# Reading a nanobody interface on a DUF559 protein

The target is a DUF559 domain-containing protein from Pseudomonadota. The site considered here combines strand residues with neighboring helices and loops.

Target sequence: MSGADGRGWTPRALIARARGLRGAGTDAEARLWAALRRDALGARFRRQHPVPPYVVDFACVEALVIVEVDGGQHGGARDARRDAALSAAGWLVLRYWNNDVLGNLEGVLEDISRHLRERLGRDFR

Starting nanobody (VHH) sequence: QLQLVESGGGLVQAGGSMRLSCAASRNIYDYAMGWHRQAPGKQRELVAKISYSLKYYADSVKGRFTISRDNTKNTVYLQMNSLKVEDTAVYYCAARLEDEDEIYWGQGTQVTVSS

Folding the sequences together gives this model.
């Protein structure tokens, strides 16, 4: 019965296993960095990059793209203010759940690549 | 707790466009938001979902439908273009936090596509 109607669209199985994925936030960040480093998407990303007063998970300075990996445990209003400030400074903030990075890395990377193409006006591989 | 109210449904000719809106009773920043639909005699199916930056679309609507959200208005949208008779259904807005089991549903809005 679980997963019938409506429930099947959400990662309930992933939520139920979240406690068993100790360090999932750190693992997801590391998994994504391994896929971003060394210009793998055709643009340079920096990890733990300062954009004062903030430090962001990943930043592509050329495209003004920030990528954040989120475990679902943070203050919505505080994060909204941070995102607004970064947007006002010209950054595009992309945010992905830990479980999407771990369970659908290809989808996450495709979304990042699409945004890079739009911001830089060029093809990436 | 979280209440969702859909609007924008109605009658439209095939090939036409329609935009659905889903207004939430509070901030939706951390919610995964989605649109489902249920045609007569069929099971409810996921049409589109947005979770932070990541979007998903059912194969039957890719390239025709676009999900978007405006967190300042606590609203999520479904832009439906190139509508087909088979898109006729009741469309439901849904919301869920990543670490919770509960799914919040709207009451639904009827979309009818005539030939």
């Amino acid at each position: 019965m679980s997963g019938a109607d409506g429930r099947g669209w959400t990662p309930r199985a992933l939520i139920a296993r979240a406690r068993g994925l100790r360090g999932a936030g750190t693992d997801a960040e590391a998994r994504l960095w391994a896929a971003l480093r060394r210009d793998a998407l055709g643009a340079r990303f920096r990890r733990q990059h300062p954009v004062p007063p903030y430090v962001v998970d990943f930043a592509c300075v050329e495209a003004l793209v920030i990528v954040e990996v989120d475990g679902g445990q943070h203050g919505g209003a505080r994060d909204a203010r941070r995102d607004a400030a970064l947007s006002a400074a010209g950054w595009l903030v992309l945010r992905y759940w830990n479980n999407d990075v771990l369970g659908n890395l290809e989808g996450v990377l495709e979304d990042i690549s699409r945004h890079l193409r739009e911001r830089l006006g060029r093809d990436f591989r | 707790q979280l209440q969702l109210v859909e609007s924008g449904g109605g009658l439209v000719q095939a090939g036409g466009s329609m935009r659905l809106s889903c207004a939430a009773s509070r901030n939706i920043y951390d919610y995964a938001m989605g649109w489902h639909r249920q045609a007569p005699g069929k099971q409810r199916e996921l049409v589109a979902k947005i979770s932070y930056s990541l979007k998903y679309y059912a194969d039957s609507v890719k390239g025709r439908f676009t999900i978007s959200r405006d967190n300042t208005k606590n609203t999520v949208y479904l832009q439906m273009n190139s509508l087909k008779v088979e898109d006729t259904a009741v469309y439901y807005c849904a919301a869920r936090l990543e670490d919770e089991d509960e799914i919040y549903w709207g009451q639904g809005t009827q979309v009818t596509v005539s030939s």

All structures and outcomes below come from computation, and none has been measured in an experiment. Numbering runs sequentially along each chain rather than by an antibody scheme. Changes are always in the binder, whose binding loops are CDR1, CDR2 and CDR3. Each design is built on and compared with the current lead, initially the starting nanobody.

## CDR2 and its surroundings

Binder Y29 in CDR1 hydrogen-bonds to target D83 and R95, L54 in CDR2 rests against target Y96, D100 and V108, and D99 in CDR3 grazes target Q73. If the Y29F/L54P/D99N design were made, would its predicted grip loosen?

Yes, it would loosen, and no reliable bound structure emerges. Phenylalanine lacks tyrosine's hydroxyl and proline restricts the backbone, so either could contribute.

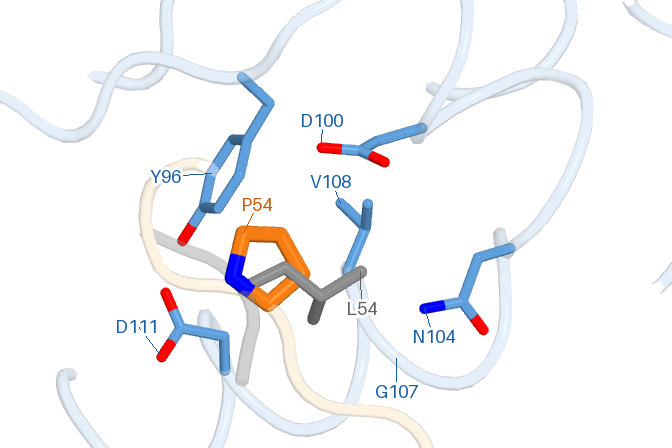
L54P is shown with the old side chain gray, the new one orange, and target residues including Y96, D100 and V108 blue. Each close-up shows one of several predicted models, with close polar atoms joined by dashes; some don't hold up in repeat predictions, and the text doesn't count them.

Binder S51 lies against target W97, Y29 against target G76, D79 and A80, and L54 against target Y96, D100 and V108. Does Y29Q/S51K/L54I improve predicted binding?

No, predicted binding worsens, and the binder's placement is uncertain. The lost ring, the long lysine and isoleucine's different branching are all possible causes.

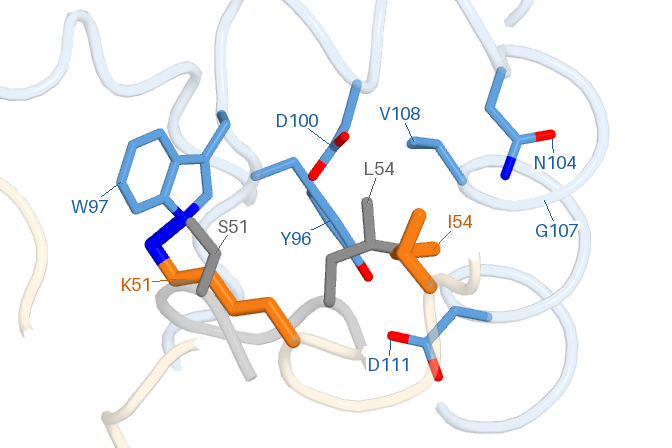
L54I and S51K appear near target Y96, W97, D100 and V108.

Would S51Y alone, replacing the serine that touches target W97, be predicted to mature affinity?

No, it erodes modelled affinity. The new contacts cannot be established, but this isolated change suggests that position 51 has little room for a ring.

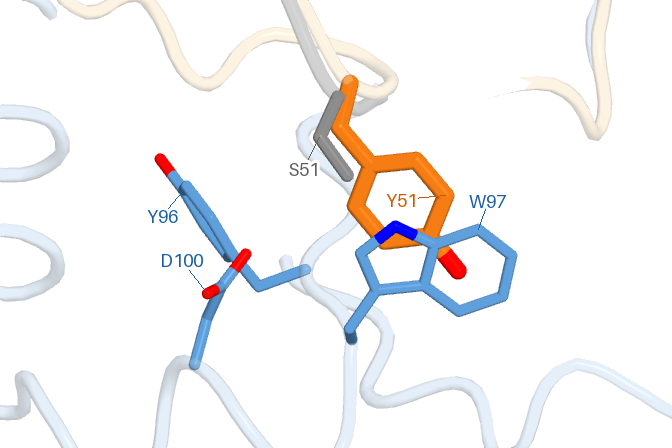
S51Y is overlaid on the earlier pose beside target Y96, W97 and D100.

Binder S51 meets target W97, A94 meets target W9, and D99 brushes target Q73. If we introduced S51Y/A94M/D99Q, should we expect the binder to improve?

No, expect a decline, with no dependable picture of the complex. S51Y is unfavorable by itself, and the accompanying changes fail to rescue it.

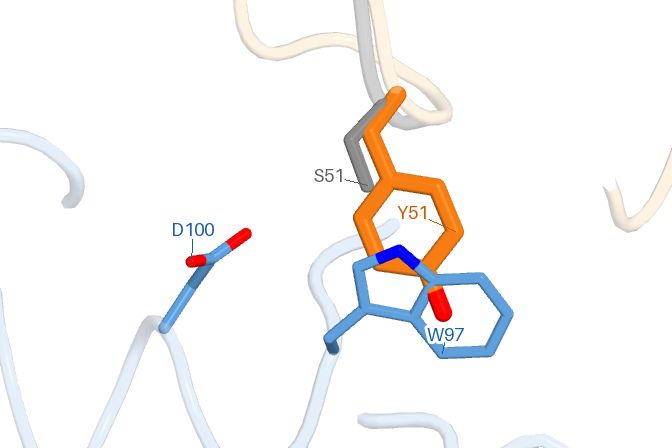
S51Y is superimposed on the earlier pose with target W97 and D100.

Binder S53 touches target L94 and Y96 and forms a backbone-to-backbone hydrogen bond with target R95. Binder A32 grazes target W9, and S51 touches target W97. Would A32V/S51N/S53T be expected to lose grip?

Yes, its computed grip weakens, and its position on the target is unresolved. Threonine's extra methyl might disturb the backbone pairing, although all three side chains grow and any could cause crowding.

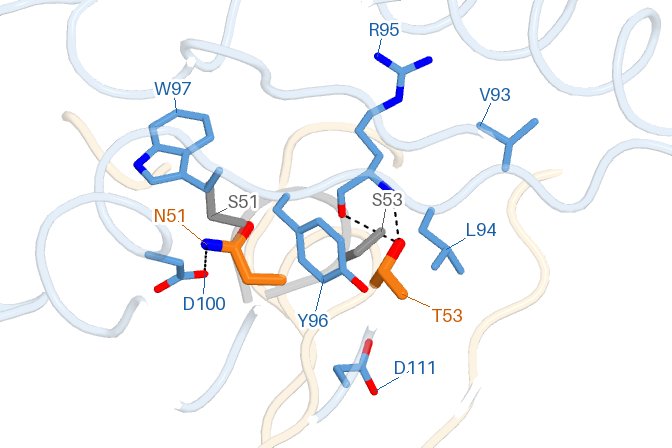
S53T and S51N are drawn with target L94, R95, Y96 and W97.

Binder A32 and A95 both lightly touch target W9, while S53 pairs with target R95. Does A32M/S53Y/A95L improve modelled binding?

No, it makes modelled binding worse and yields no trustworthy arrangement. Added bulk may keep the two backbones apart, but no single change can be blamed.

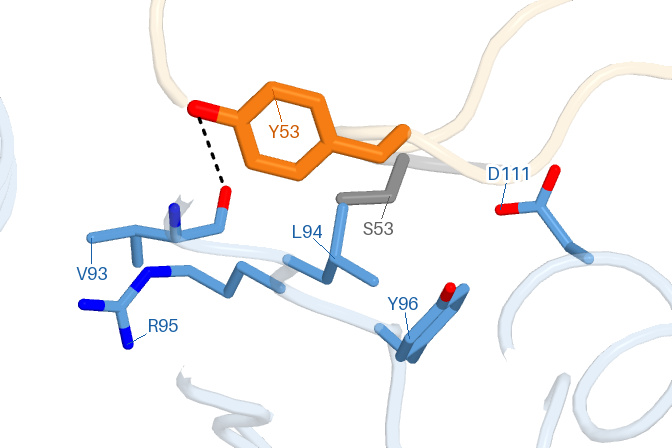
S53Y appears alongside target V93, L94, R95 and Y96.

Binder K49 and R96 both contact target W9, R96 also reaches target T10, and S51 sits against target W97. Would K49R/S51F/R96I count as affinity-maturing in the predictions?

No, predicted affinity falls, and the interface is left undefined. A ring at 51 may repeat the difficulty of S51Y, so this says little about the other two positions.

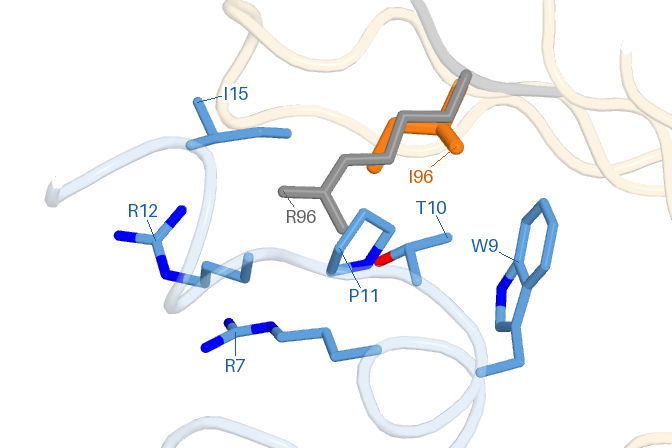
R96I is laid onto the earlier pose near target W9, T10 and R12.

Binder Y52 lies against target D70, R95, Y96 and W97 and hydrogen-bonds to target H74. Binder G34 and D99 skim target W9 and Q73, respectively. Should we expect G34V/Y52E/D99M to improve the binder?

No, a decline is expected, and no convincing complex forms. Glutamate near acidic target D70 could be repelled, though the other changes may also matter.

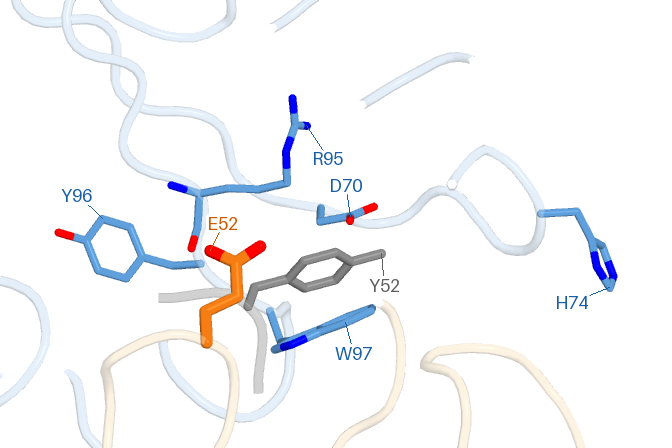
Y52E is shown among target D70, H74, R95 and W97.

If Y52K alone replaced that same tyrosine beside target D70 and H74, would the binder's predicted grip loosen?

No, its predicted grip stays about the same, and the starting nanobody remains the current lead. K52 forms a salt bridge with target D70 and still touches target R95 and W97, while binder L54 gains contact with target G107. The charge pairing plausibly offsets the lost ring and its hydrogen bond.

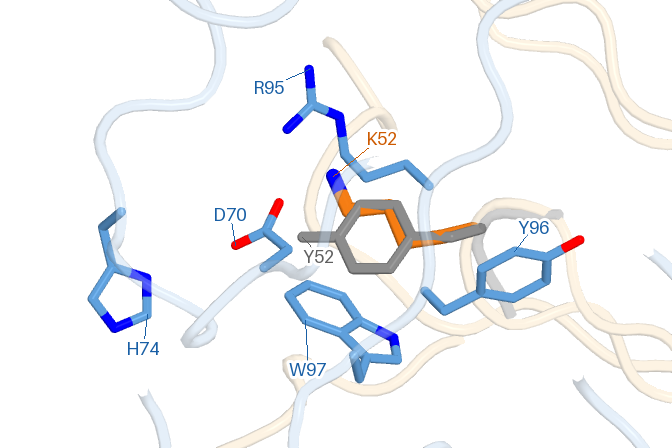
Y52K is drawn with target D70, H74, R95 and W97.

## CDR3, CDR1 and the interface rim

Binder D99 makes only glancing contact with target Q73. Would D99G be considered an affinity-maturing change in the predictions?

Yes, predicted affinity rises greatly, and this design becomes the current lead. G99 merely brushes target W97. Binder D30 now rests against target H74 and sits near target D70 instead of D79, while binder E98 loses its hydrogen bond to target N99. These contacts do not explain so large a gain. Glycine may let CDR3 adopt a more favorable backbone shape.

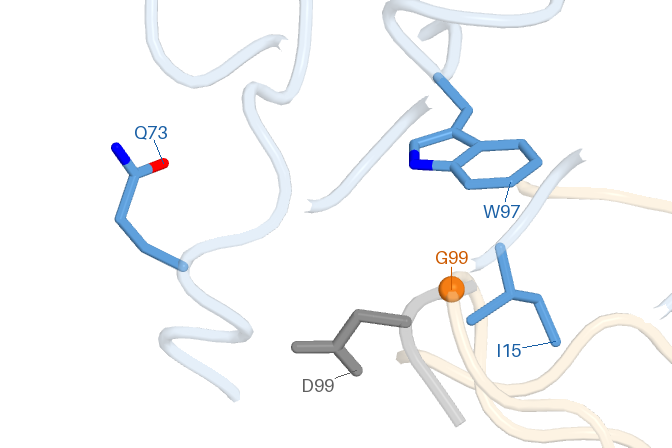
D99G appears with target I15, Q73 and W97.

In the current lead, binder Y29 hydrogen-bonds to target D83 and R95, D101 forms a salt bridge with target R12, and Y56 has no consistent partner. If we introduced Y29F/Y56N/D101W, should we expect improvement?

No, expect a steep decline, with the binder shifting on the target. F29 still lies against target G76, D79 and A80 and touches R95, but its hydrogen bonds are gone. W101 trades the salt bridge for contact with target L14, and N56 grazes target N104. The lost polar interactions are a likely cause, though their shares are unknown.

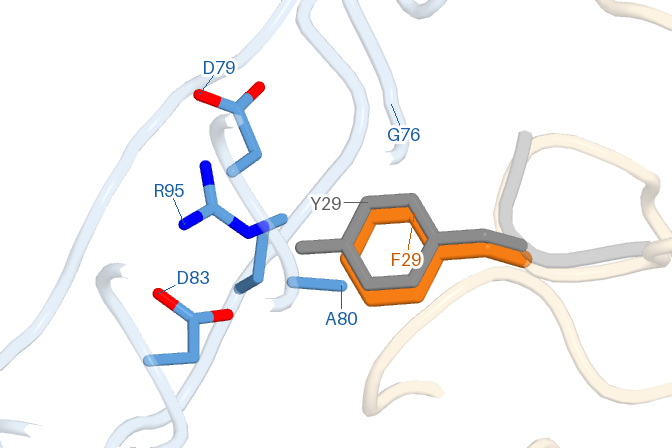
Y29F is shown beside target G76, D79, A80, D83 and R95.

Binder D30 touches target H74 and hydrogen-bonds to the backbone of target G76, close to the like charge of target D70. Binder Y56 and E100 lack lasting contacts. Would D30L/Y56F/E100F be predicted to lose grip?

Yes, its modelled grip loosens sharply, leaving no clear binding geometry. Leucine removes a possible repulsion but cannot form side-chain hydrogen bonds, and phenylalanine at 100 may alter CDR3.

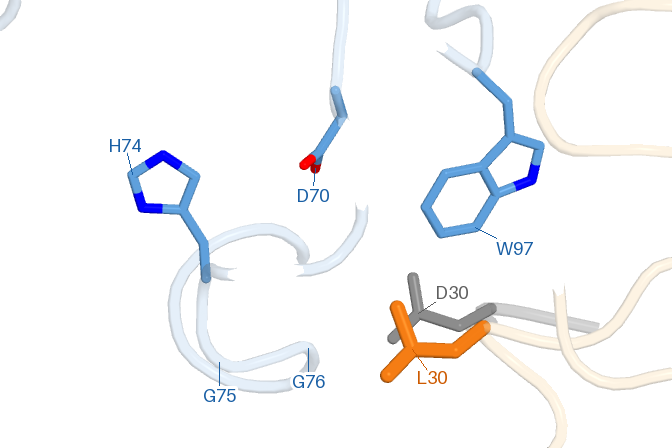
D30L is drawn near target D70, H74 and G76.

Binder K49 and R96 both lean on target W9, whereas Y56 has no stable contact. Does K49N/Y56D/R96S improve computed binding?

No, computed binding is far worse, and the new contacts are uncertain. Long, positively charged side chains often suit a tryptophan ring, so shortening both may remove support around target W9. The added negative charge could also contribute.

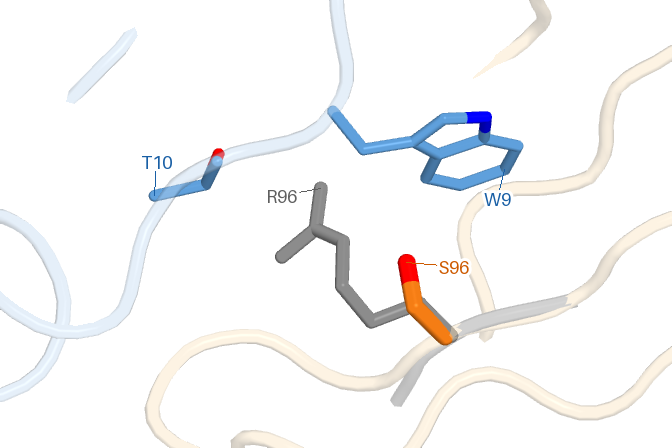
R96S is overlaid on the earlier pose with target W9 and T10.

Binder A32 contacts target W9, and E98 touches target W97 and makes a backbone hydrogen bond to target H74. Binder Y56 remains unengaged. Would A32I/Y56S/E98Y be expected to mature affinity?

Yes, modelled affinity improves, and all three changes pass into the current lead. Y98 lies against target G72, W97 and N99, hydrogen-bonding to both the backbone and side chain of N99. I32 only skims target W9 and W97, and S56 finds no regular partner. Binder D30 gains contact with target W97 and is no longer close to target D70. Tyrosine's ring and hydroxyl offer the likeliest explanation, but E98Y is not tested alone.

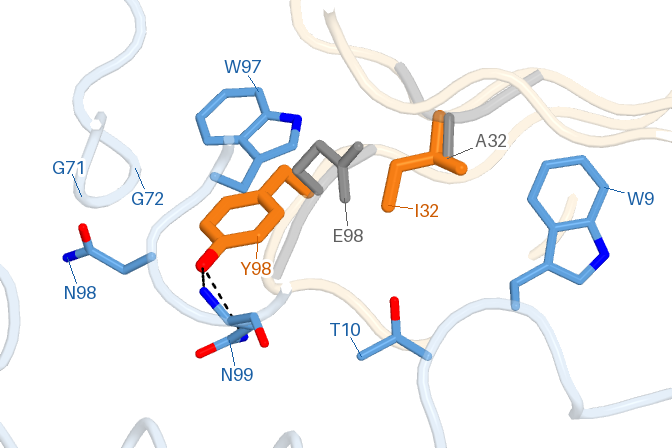
E98Y and A32I appear with target W9, G72, W97 and N99.

## The target strand and its flanks

Binder S53 nestles against target L94, R95 and Y96, bonding to the backbone of R95. If we introduced S53Y alone, should we expect the binder to improve?

No, expect a large decline, with no credible bound arrangement. Backbone pairing requires a close approach, which a bulky ring probably obstructs.

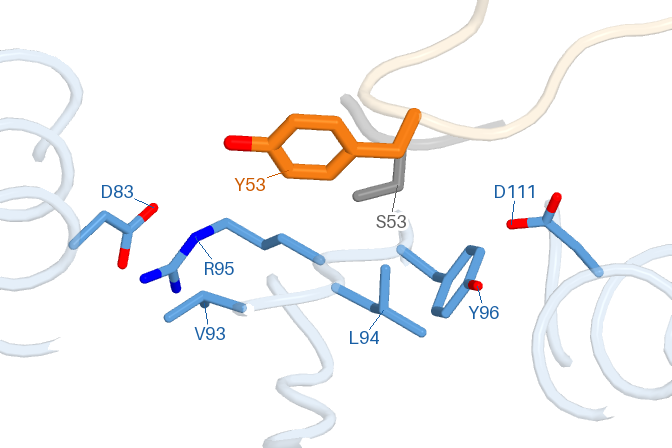
S53Y is shown with target D83, L94, R95 and Y96.

Binder D30 touches target H74 and W97. Binder Y52 hydrogen-bonds to target D70 and lies against target R95, Y96 and W97, while S56 has no persistent contact. Would D30S/Y52H/S56T be predicted to lose grip?

No, its predicted grip tightens, making this the current lead. H52 preserves tyrosine's contacts, including the hydrogen bond, S30 keeps only target W97, and T56 stays unengaged. No new contact explains the gain. Removing negative charge near an acidic patch may help, but the three effects cannot be separated.

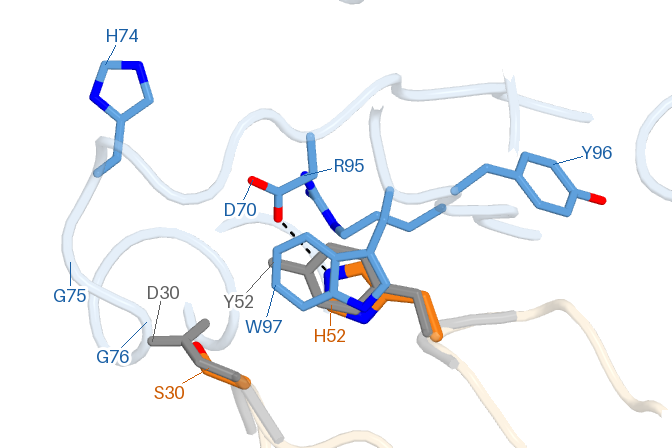
Y52H and D30S are drawn among target D70, H74, R95 and W97.

Binder Y29 rests on the target helix and bonds to target D83 and R95, S30 touches target W97, and S53 pairs with target R95. Does Y29V/S30F/S53G improve predicted binding?

No, predicted binding becomes much worse, and the binder has no well-defined position. Valine cannot replace tyrosine's reach or hydroxyl, phenylalanine may crowd position 30, and glycine may loosen CDR2.

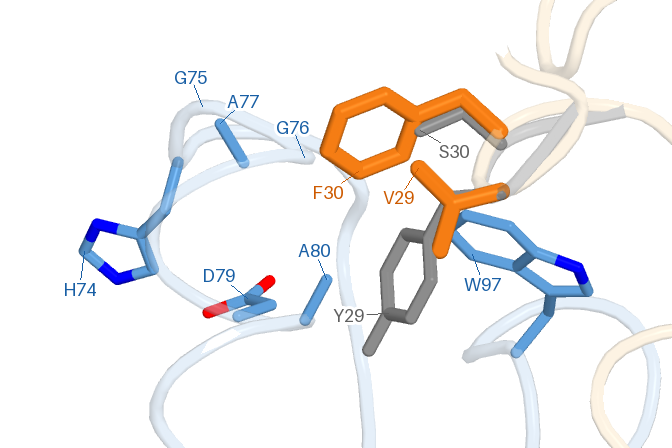
Y29V and S30F are laid onto the earlier pose near target G76, D79, A80 and W97.

Binder L54 fits against target Y96, D100 and V108. Would L54T be predicted to mature affinity?

No, it severely erodes computed affinity, and no reliable interface remains. Shorter, more polar threonine probably covers the hydrophobic surfaces of target Y96 and V108 poorly.

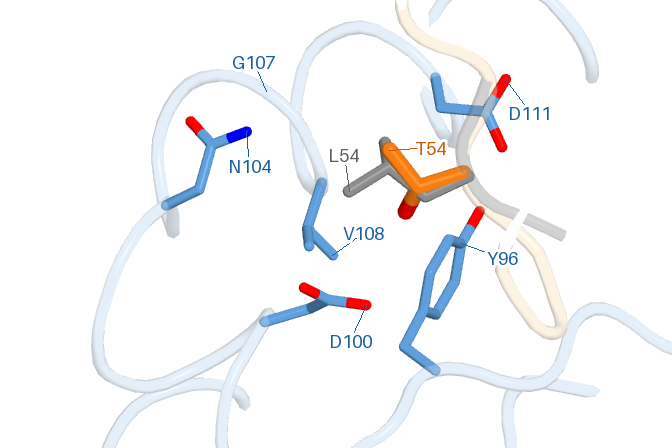
L54T is superimposed on the earlier pose beside target Y96, D100 and V108.

## The whole interface

The best design carries D30S/A32I/Y52H/Y56T/E98Y/D99G. It is predicted to bind far better than the starting nanobody, and its interface is modelled with confidence.

Final sequence: QLQLVESGGGLVQAGGSMRLSCAASRNIYSYIMGWHRQAPGKQRELVAKISHSLKTYADSVKGRFTISRDNTKNTVYLQMNSLKVEDTAVYYCAARLYGEDEIYWGQGTQVTVSS

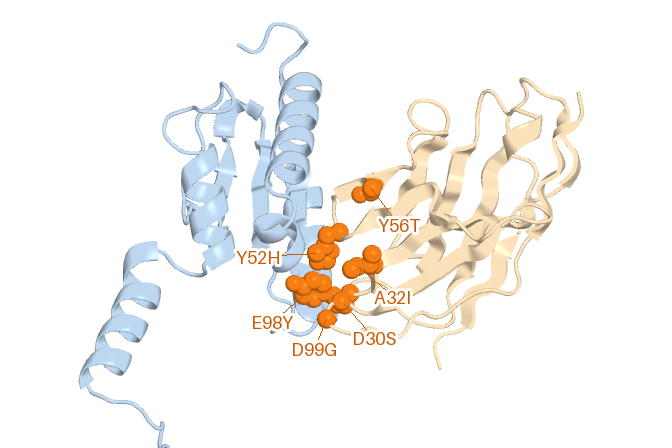
The whole final complex shows the target in pale blue, the binder in pale orange, and side chains that differ from the start as orange spheres.

The predictions favor a CDR2 that fits closely against the target strand from L94 to W97. That means small serines at binder 51 and 53, which in the final design hydrogen-bond to target D100 and the target R95 backbone, and leucine at 54 against target Y96 and V108. Binder 52 suits a partner for target D70: histidine or tyrosine can hydrogen-bond to it, and lysine is tolerated.

On either side, the predictions favor tyrosine at binder 29, reaching target D83 and R95, and glycine at binder 99, the only change that helps in isolation. Tyrosine at binder 98, against target W97 and N99, and serine at binder 30 are supported as parts of combinations.

The clearest changes to avoid are rings at binder 51 or 53 and threonine at 54. With less certainty, the predictions also disfavor losing the hydroxyl at 29, placing an acid at 52, or shortening binder K49 and R96 together.